# Minibinder variants against a DUF3168 domain-containing protein

The target was a DUF3168 domain-containing protein from Eubacteriales.

Target sequence: MTGETLSYINSVLKDELEIPYAFMEWQDDPPKAYFVGDYSEGDTPEEDGCQEITFIIDGFTRGSWFSLEKYKQKIEQNIERTAILASGAGVAVSYGNASPVPTGDADLKHIQINLTIKEYKNGR

Starting binder: MTFAEGLRFLYRRFRLYMPPVEWLLEGRSREAIRAYLERLLEFSLERYPGRYSEEEMRRALERAFAQ

Backbone model:
């Protein structure tokens, strides 16, 4: 995934959707509910130059489950889009799924949200 | 060498999609922490194949809990 695509995704989550979000880790103490993004690239398809990326968003809170669920719903309802970036590259973002992750502890809530990102080079 | 240092190693080396070590250590037994991390490891390996080295993670997890 290019740095331009990553910057775009980070800006959508953080600035447009106003998710308490950081890429890979928080520098300071996190808010009561917070999200961290990371990505995993799939195998390069033999066809086309389309790169498929799984974007993984983990949310954590020691408060109410609702504080995670409201952000998950905001992502689910608003993340679907396509864009042409400044370089001319194309990006398609889809909602994948979301799963609660059992912690065994009522005082720690964890959710994982998956997005699918398709990245297109110029001329494809 | 310490338990906390072992957990921080897991966090930094593998980024097992876990909360800060300080959140885990507050008010939880070692057994509860281990159960969560083992469940998270199994969940992550199944959901994100190829992202993790299972052998390396299990070895690091055992080392942390041997402290």
């Amino acid at each position: 995934m290019t740095g331009e695509t990553l910057s775009y995704i980070n800006s959508v989550l953080k600035d447009e959707l106003e998710i308490p979000y950081a890429f890979m880790e928080w520098q300071d103490d996190p808010p009561k509910a917070y999200f961290v993004g990371d990505y995993s690239e799939g195998d390069t398809p033999e066809e086309d130059g389309c790169q498929e990326i799984t974007f993984i968003i983990d949310g954590f809170t020691r408060g109410s489950w609702f504080s995670l669920e409201k952000y998950k719903q905001k992502i689910e309802q608003n993340i679907e889009r396509t864009a042409i970036l400044a370089s001319g590259a194309g990006v398609a973002v889809s909602y994948g799924n979301a799963s609660p992750v059992p912690t065994g502890d009522a005082d720690l809530k964890h959710i994982q949200i998956n997005l699918t990102i398709k990245e297109y080079k110029n001329g494809r | 060498m310490t338990f906390a240092e072992g957990l921080r190693f897991l966090y930094r080396r593998f980024r097992l999609y876990m909360p800060p070590v300080e959140w885990l250590l507050e008010g939880r037994s070692r057994e509860a922490i281990r159960a969560y991390l083992e469940r998270l490891l199994e969940f992550s390996l199944e959901r994100y194949p190829g992202r993790y080295s299972e052998e390396e993670m299990r070895r690091a997890l055992e080392r942390a809990f041997a402290q």

None of these binders was made or assayed; all structures and binding effects were computed.

## Helices 2 and 3 and the flanking loops

The R30P/L40M variant was set against the starting design, the initial parent, and its predicted binding was about the same. Binder position 30 had no stable target contact as either arginine or proline. Further along helix 3, Leu40 had only grazed target Val101 and His110, whereas Met40 rested against His110. Binder Tyr36 meanwhile lost contact with target Leu108. Neither swap was kept.

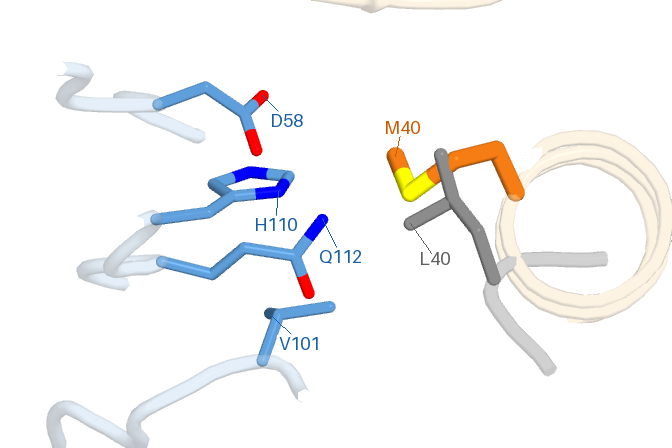
L40M near target Val101 and His110, with the old side chain in gray, the new one in orange and target residues in blue. Here and below, any dashes link polar atoms that lie close in one sampled model; a bond that most other predictions lack is treated as absent in the text.

With W23Q and R47Q, predicted affinity worsened. Binder Trp23 in helix 2 had lain against target Tyr34, Phe60, Thr61 and Arg62, while Arg47 in helix 3 only brushed target Asn97, Gln112 and Asn114. The variant could not be placed reliably and was dropped. Losing the broad tryptophan ring seemed the likelier cause.

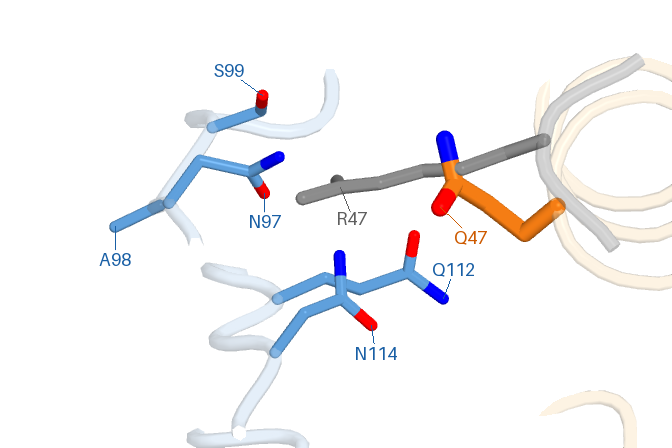
R47Q overlaid on the parent's pose, near target Asn97, Gln112 and Asn114.

Introducing R39T and L40E into helix 3 lowered predicted binding sharply, and the parent was retained. Binder Arg39 had leaned on target Pro102 and hydrogen-bonded to its backbone. No dependable pose emerged, but threonine may have been too short for that bond, and Glu40 would have brought a charge beside nonpolar target Val101.

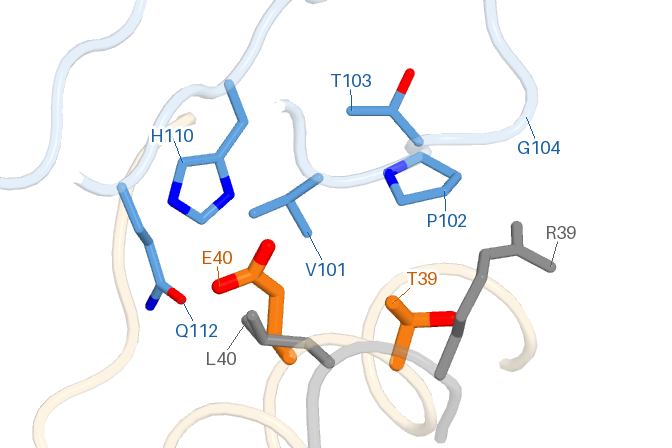
R39T and L40E overlaid on the parent's pose, near target Val101, Pro102 and His110.

Set against the parent, the P19Q/A64V variant was far inferior in predicted binding. It had no well-defined pose and was discarded. Binder Pro19, in the loop before helix 2, had nestled against target Phe60 and Leu108, whereas Ala64 in helix 4 made no lasting contact. A flexible, polar glutamine probably suited that hydrophobic patch poorly.

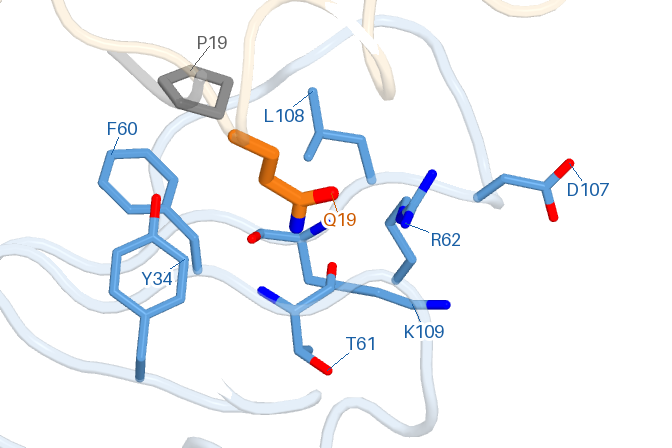
P19Q overlaid on the parent's pose, near target Phe60 and Leu108.

For P20Q with R51M, computed affinity was much worse, and the parent stood. Binder Pro20 had sat against the rings of target Pro30 and Tyr34, and Arg51, in the loop after helix 3, had skimmed target Tyr39 and Ser40. The variant's placement was uncertain. Removing the proline may have cost both nonpolar contact and loop rigidity.

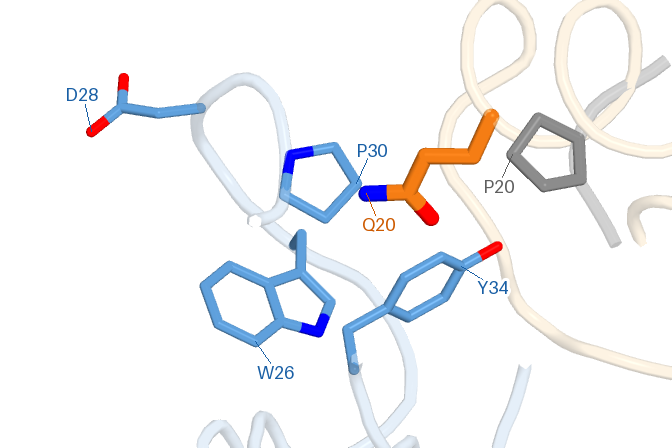
P20Q near target Trp26, Pro30 and Tyr34.

Introducing W23V and Y48L greatly reduced predicted binding and left no trustworthy pose. Both swaps replaced aromatic binder residues with smaller ones: Trp23 had covered the patch around target Tyr34 and Phe60, and loop residue Tyr48 had met target Ile56. Hydrophobicity alone appeared insufficient at one or both positions, and the pair was rejected.

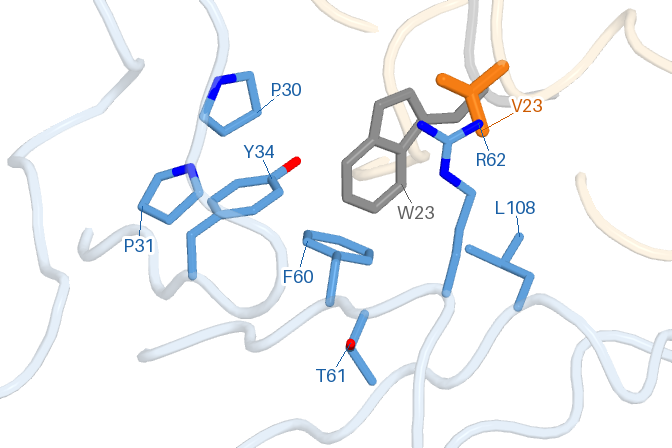
W23V overlaid on the parent's pose, near target Tyr34, Phe60 and Arg62.

## The loops around helix 2 and neighboring contacts

The Y17W/R28S variant was compared with the parent, and its predicted binding was far superior. Binder Tyr17 had contacted target Ile56 and Asp58; the larger Trp17 spread across Val36, Asp38 and Asp58 on the target's strands. In the loop after helix 2, Arg28 had touched target Leu108 and formed a salt bridge with Asp105, whereas Ser28 lay against that aspartate and hydrogen-bonded to it.

Elsewhere, binder Trp23 and Arg47 gained backbone hydrogen bonds to target Arg62 and Ser40, respectively, and binder Ala32 met target Gly104, although binder Tyr36 left target Leu108. This suggested a closer overall fit, which could not be credited to either swap alone. The variant became the parent.

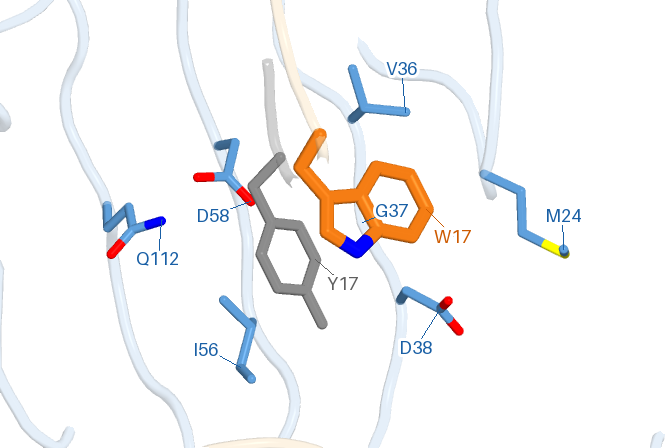
Y17W near target Val36, Asp38, Ile56 and Asp58.

With W17N and P19Q, predicted affinity fell steeply, and neither swap was carried forward. The bound arrangement was unresolved. Two polar amides replaced the binder rings that had covered target Val36, Asp38 and Asp58 and the Phe60/Leu108 patch, plausibly stripping the loop of much of its nonpolar surface.

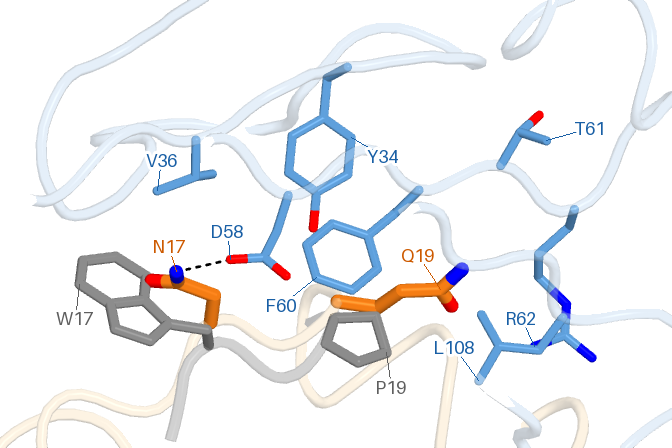
W17N and P19Q near target Val36, Asp58, Phe60 and Leu108.

Introducing P19Q and W23Y weakened modelled binding severely, with no reliable pose, so the parent remained. Tyrosine kept an aromatic ring where binder Trp23 had met target Tyr34 and Phe60. Its own effect could not be judged, because the loss of binder Pro19 from target Phe60 and Leu108 had already accompanied large declines.

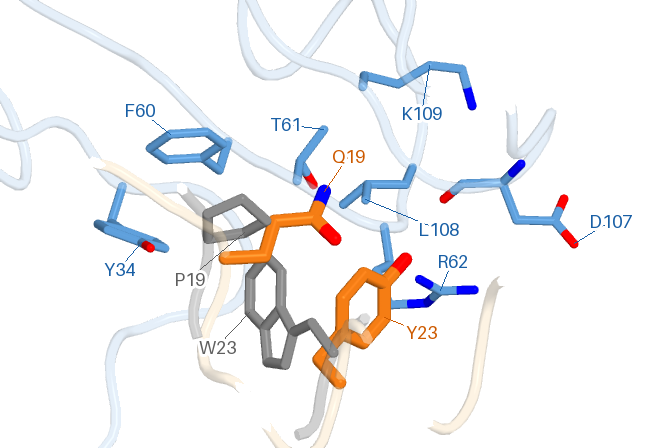
W23Y and P19Q overlaid on the parent's pose, near target Tyr34, Phe60 and Leu108.

Against the parent, the P20D/F43M variant showed inferior predicted binding and was set aside. Binder Asp20 made a backbone hydrogen bond to target Tyr34 but lacked proline's close fit against Pro30 and Tyr34. In helix 3, Met43 preserved the phenylalanine's contact with target Val101 but not with Gln112. Binder Trp17 shifted from target Asp38 to Ile56, and binder Arg51 lost a salt bridge to target Asp38. New contacts, including a hydrogen bond from binder Tyr11 to the backbone of target Met24, apparently did not compensate.

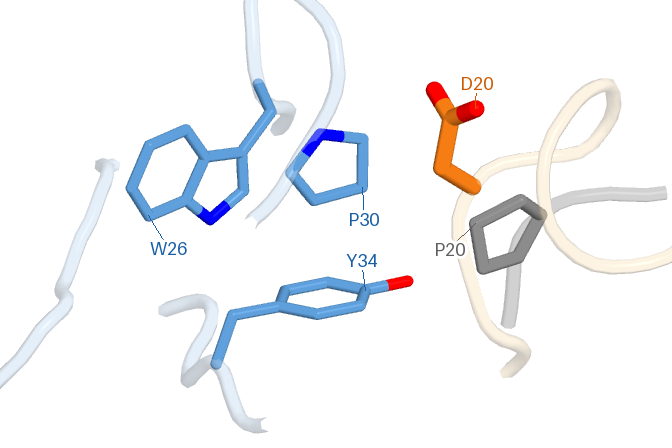
P20D near target Trp26, Pro30 and Tyr34.

## Positions facing the target's strands

For W17Q with R47Y, predicted affinity improved. Binder Gln17 retained only target Asp58 among the tryptophan's partners. Binder Tyr47, like the arginine before it, lay against target Ile56 and made a backbone hydrogen bond to Ser40, but it gave up a hydrogen bond to Gln112. Target Arg62 gained a hydrogen bond from binder Ser28 while losing its packing with binder Trp23.

The contacts did not readily explain the improvement, although an uncharged ring may have suited target Ile56 better than arginine did. Both swaps were carried into the new parent.

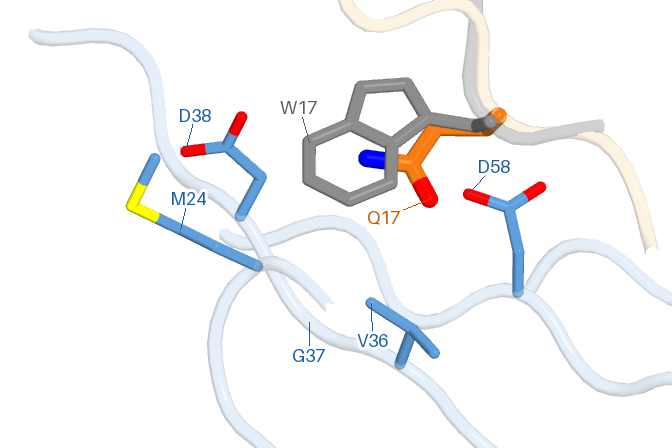
W17Q near target Val36, Asp38 and Asp58.

Introducing Q17R and A32R left predicted binding essentially intact. Binder Arg17 added a salt bridge to target Asp58 and a hydrogen bond to the backbone of Met24. In helix 3, Arg32 hydrogen-bonded to the backbone of target Gly104, where alanine had simply rested. However, binder Ser28 lost contacts with target Arg62 and Asp105, possibly offsetting these gains. The parent was unchanged.

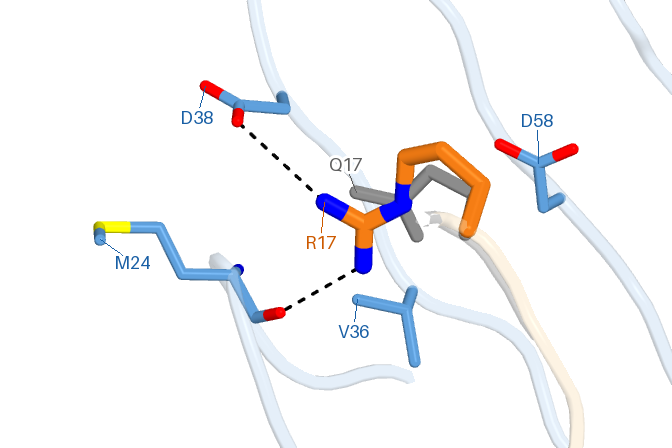
Q17R near target Met24, Asp38 and Asp58.

The M18L/P20M variant was set against the parent, and its computed binding was far inferior. It could not be positioned with confidence and was dropped. Binder Met18 had only lightly touched target Tyr34 and Phe60, so the loss of Pro20 from target Pro30 and Tyr34 was the stronger suspect. Polar, acidic and nonpolar replacements had now all accompanied declines, suggesting that proline's shape mattered.

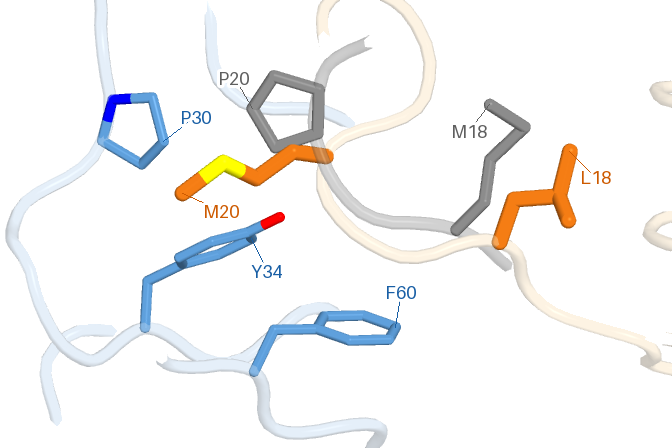
P20M and M18L near target Pro30, Tyr34 and Phe60.

With R15P and R51V, modelled affinity worsened greatly, and the parent was kept. In the binder's loops, Arg15 had rested on target Met24, while Arg51 had formed a salt bridge with target Asp38 and a hydrogen bond to the backbone of Tyr39. Neither replacement held a persistent contact. Both lacked arginine's reach and charge, which probably mattered beside this acidic strand residue.

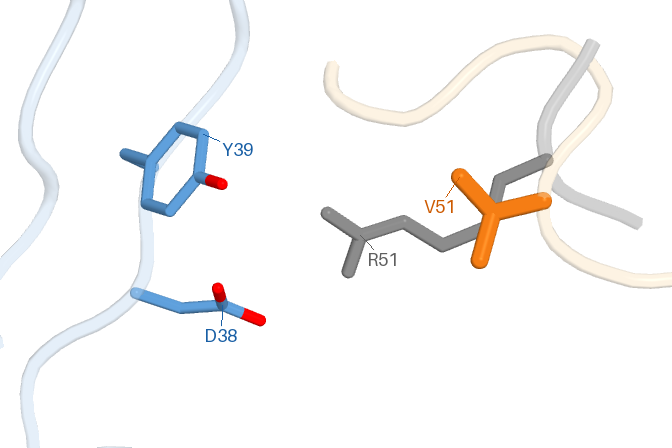
R51V near target Asp38 and Tyr39.

## The helical faces and the loop after helix 3

Introducing G6I and L24P lowered predicted binding drastically, and the variant, which had no settled pose, was discarded. Binder Gly6 in helix 1 had made no consistent contact, and Leu24 in helix 2 had scarcely reached target Arg62 and Leu108, so lost contacts explained little. A proline within a helix, or added bulk at a glycine, may have disturbed the fold.

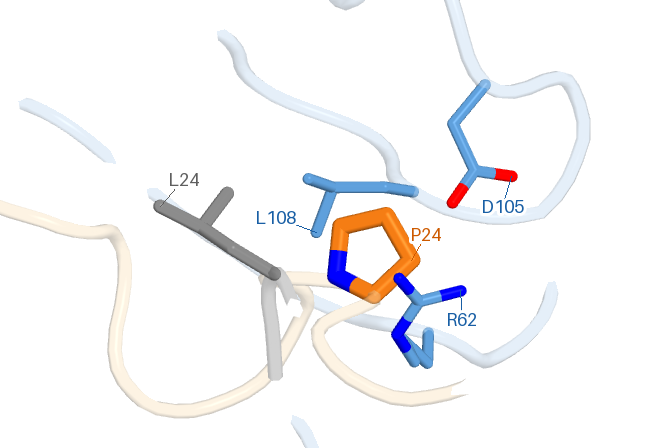
L24P overlaid on the parent's pose, near target Arg62, Asp105 and Leu108.

Compared with the parent, the F43W/Y48L variant was inferior in predicted binding and was not kept. Binder Trp43 met target Val101 as phenylalanine had, gaining no partner for its extra size. Binder Tyr48 had lain along target Asp38, Tyr39 and Ser40, which Leu48 only grazed. Thinner coverage of that strand was a plausible cause.

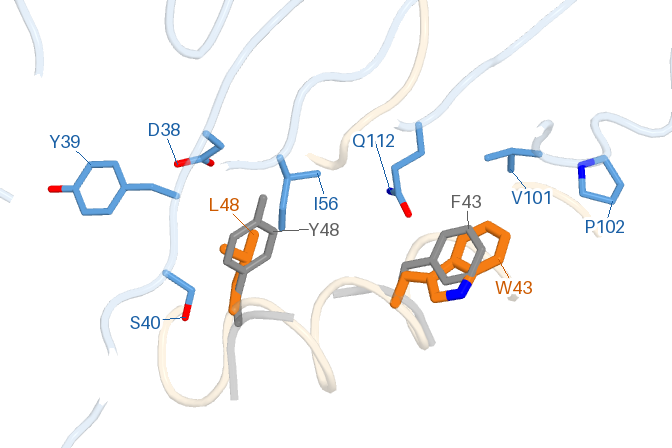
Y48L and F43W near target Asp38, Tyr39, Ser40 and Val101.

For M18Y with W23R, predicted affinity was much worse, and the parent stood. Binder Met18 had been peripheral, but Trp23 had covered target Tyr34, Phe60 and Thr61 and made a backbone hydrogen bond to Arg62. Although the new pose was uncertain, arginine would have put a positive charge near target Arg62 in place of a large ring, probably a poor exchange.

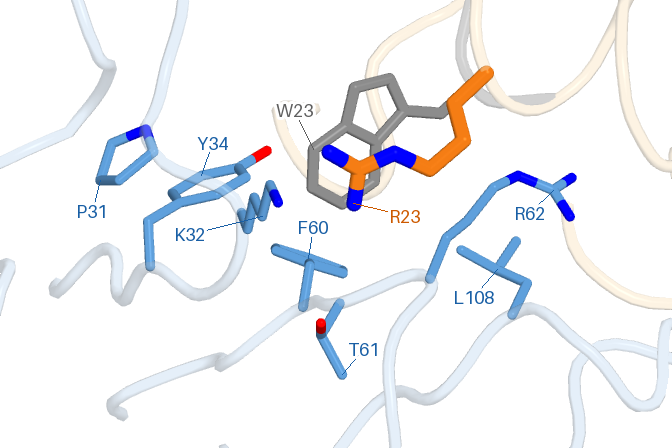
W23R overlaid on the parent's pose, near target Tyr34, Phe60 and Arg62.

Introducing L40H and Y48S sharply reduced computed binding and gave no credible placement, so neither swap was retained. Serine was probably too small to replace binder Tyr48 along target Asp38, Tyr39 and Ser40. Histidine also brought polarity to binder position 40, near target Val101 and His110, where only nonpolar methionine had appeared to be an acceptable substitute.

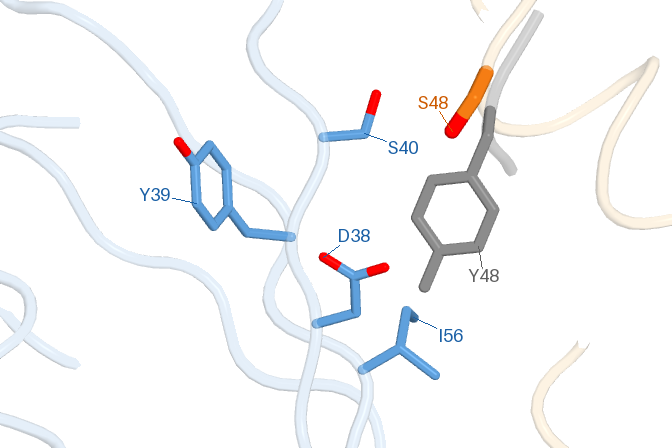
Y48S near target Asp38, Tyr39 and Ser40.

## The interface as a whole

The best design was the W17Q/R47Y variant, which differed from the start by Y17Q, R28S and R47Y. Its predicted binding was far better than the starting binder's, and its interface was modelled with confidence.

Final binder: MTFAEGLRFLYRRFRLQMPPVEWLLEGSSREAIRAYLERLLEFSLEYYPGRYSEEEMRRALERAFAQ

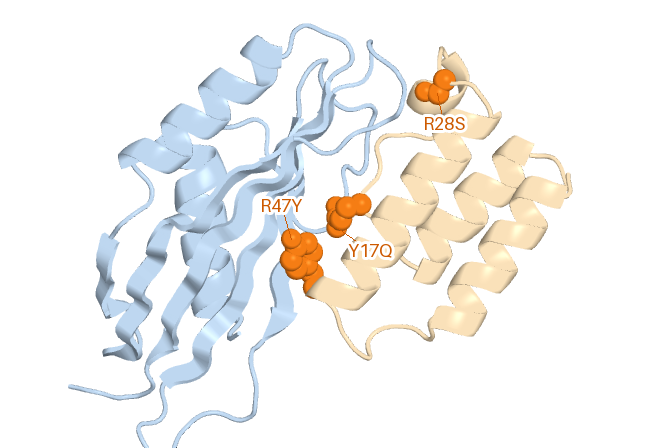
The whole final complex, with the target in pale blue, the binder in pale orange and the side chains changed by Y17Q, R28S and R47Y as orange spheres.

Because every variant carried two swaps, preferences at single positions remained inferences. The predictions favored rings against the target's hydrophobic patch: binder Pro19 on target Phe60 and Leu108, binder Pro20 on target Pro30 and Tyr34, and binder Trp23 across target Tyr34, Phe60 and Thr61. Along the strands, they favored tyrosines at binder positions 47 and 48, covering target Ile56 and Asp38 through Ser40, and long, basic side chains at 15 and 51, reaching target Met24 and Asp38. Binder position 17, facing target Asp58, was more permissive, accommodating tryptophan, glutamine or arginine.

At the target's loops, the favored design offered a small hydrogen-bonding Ser28 to target Asp105 and Arg62, and an acidic Glu26 to that same arginine. In helix 3, binder Tyr36, Arg39 and Phe43 met target Thr103, Pro102 and Val101, respectively, alongside a nonpolar residue at position 40. The predictions disfavored variants that replaced binder Pro19, Pro20 or Trp23, shortened Arg39 or Tyr48, removed Arg15 and Arg51 together, made position 40 polar, or put a proline at position 24 in helix 2.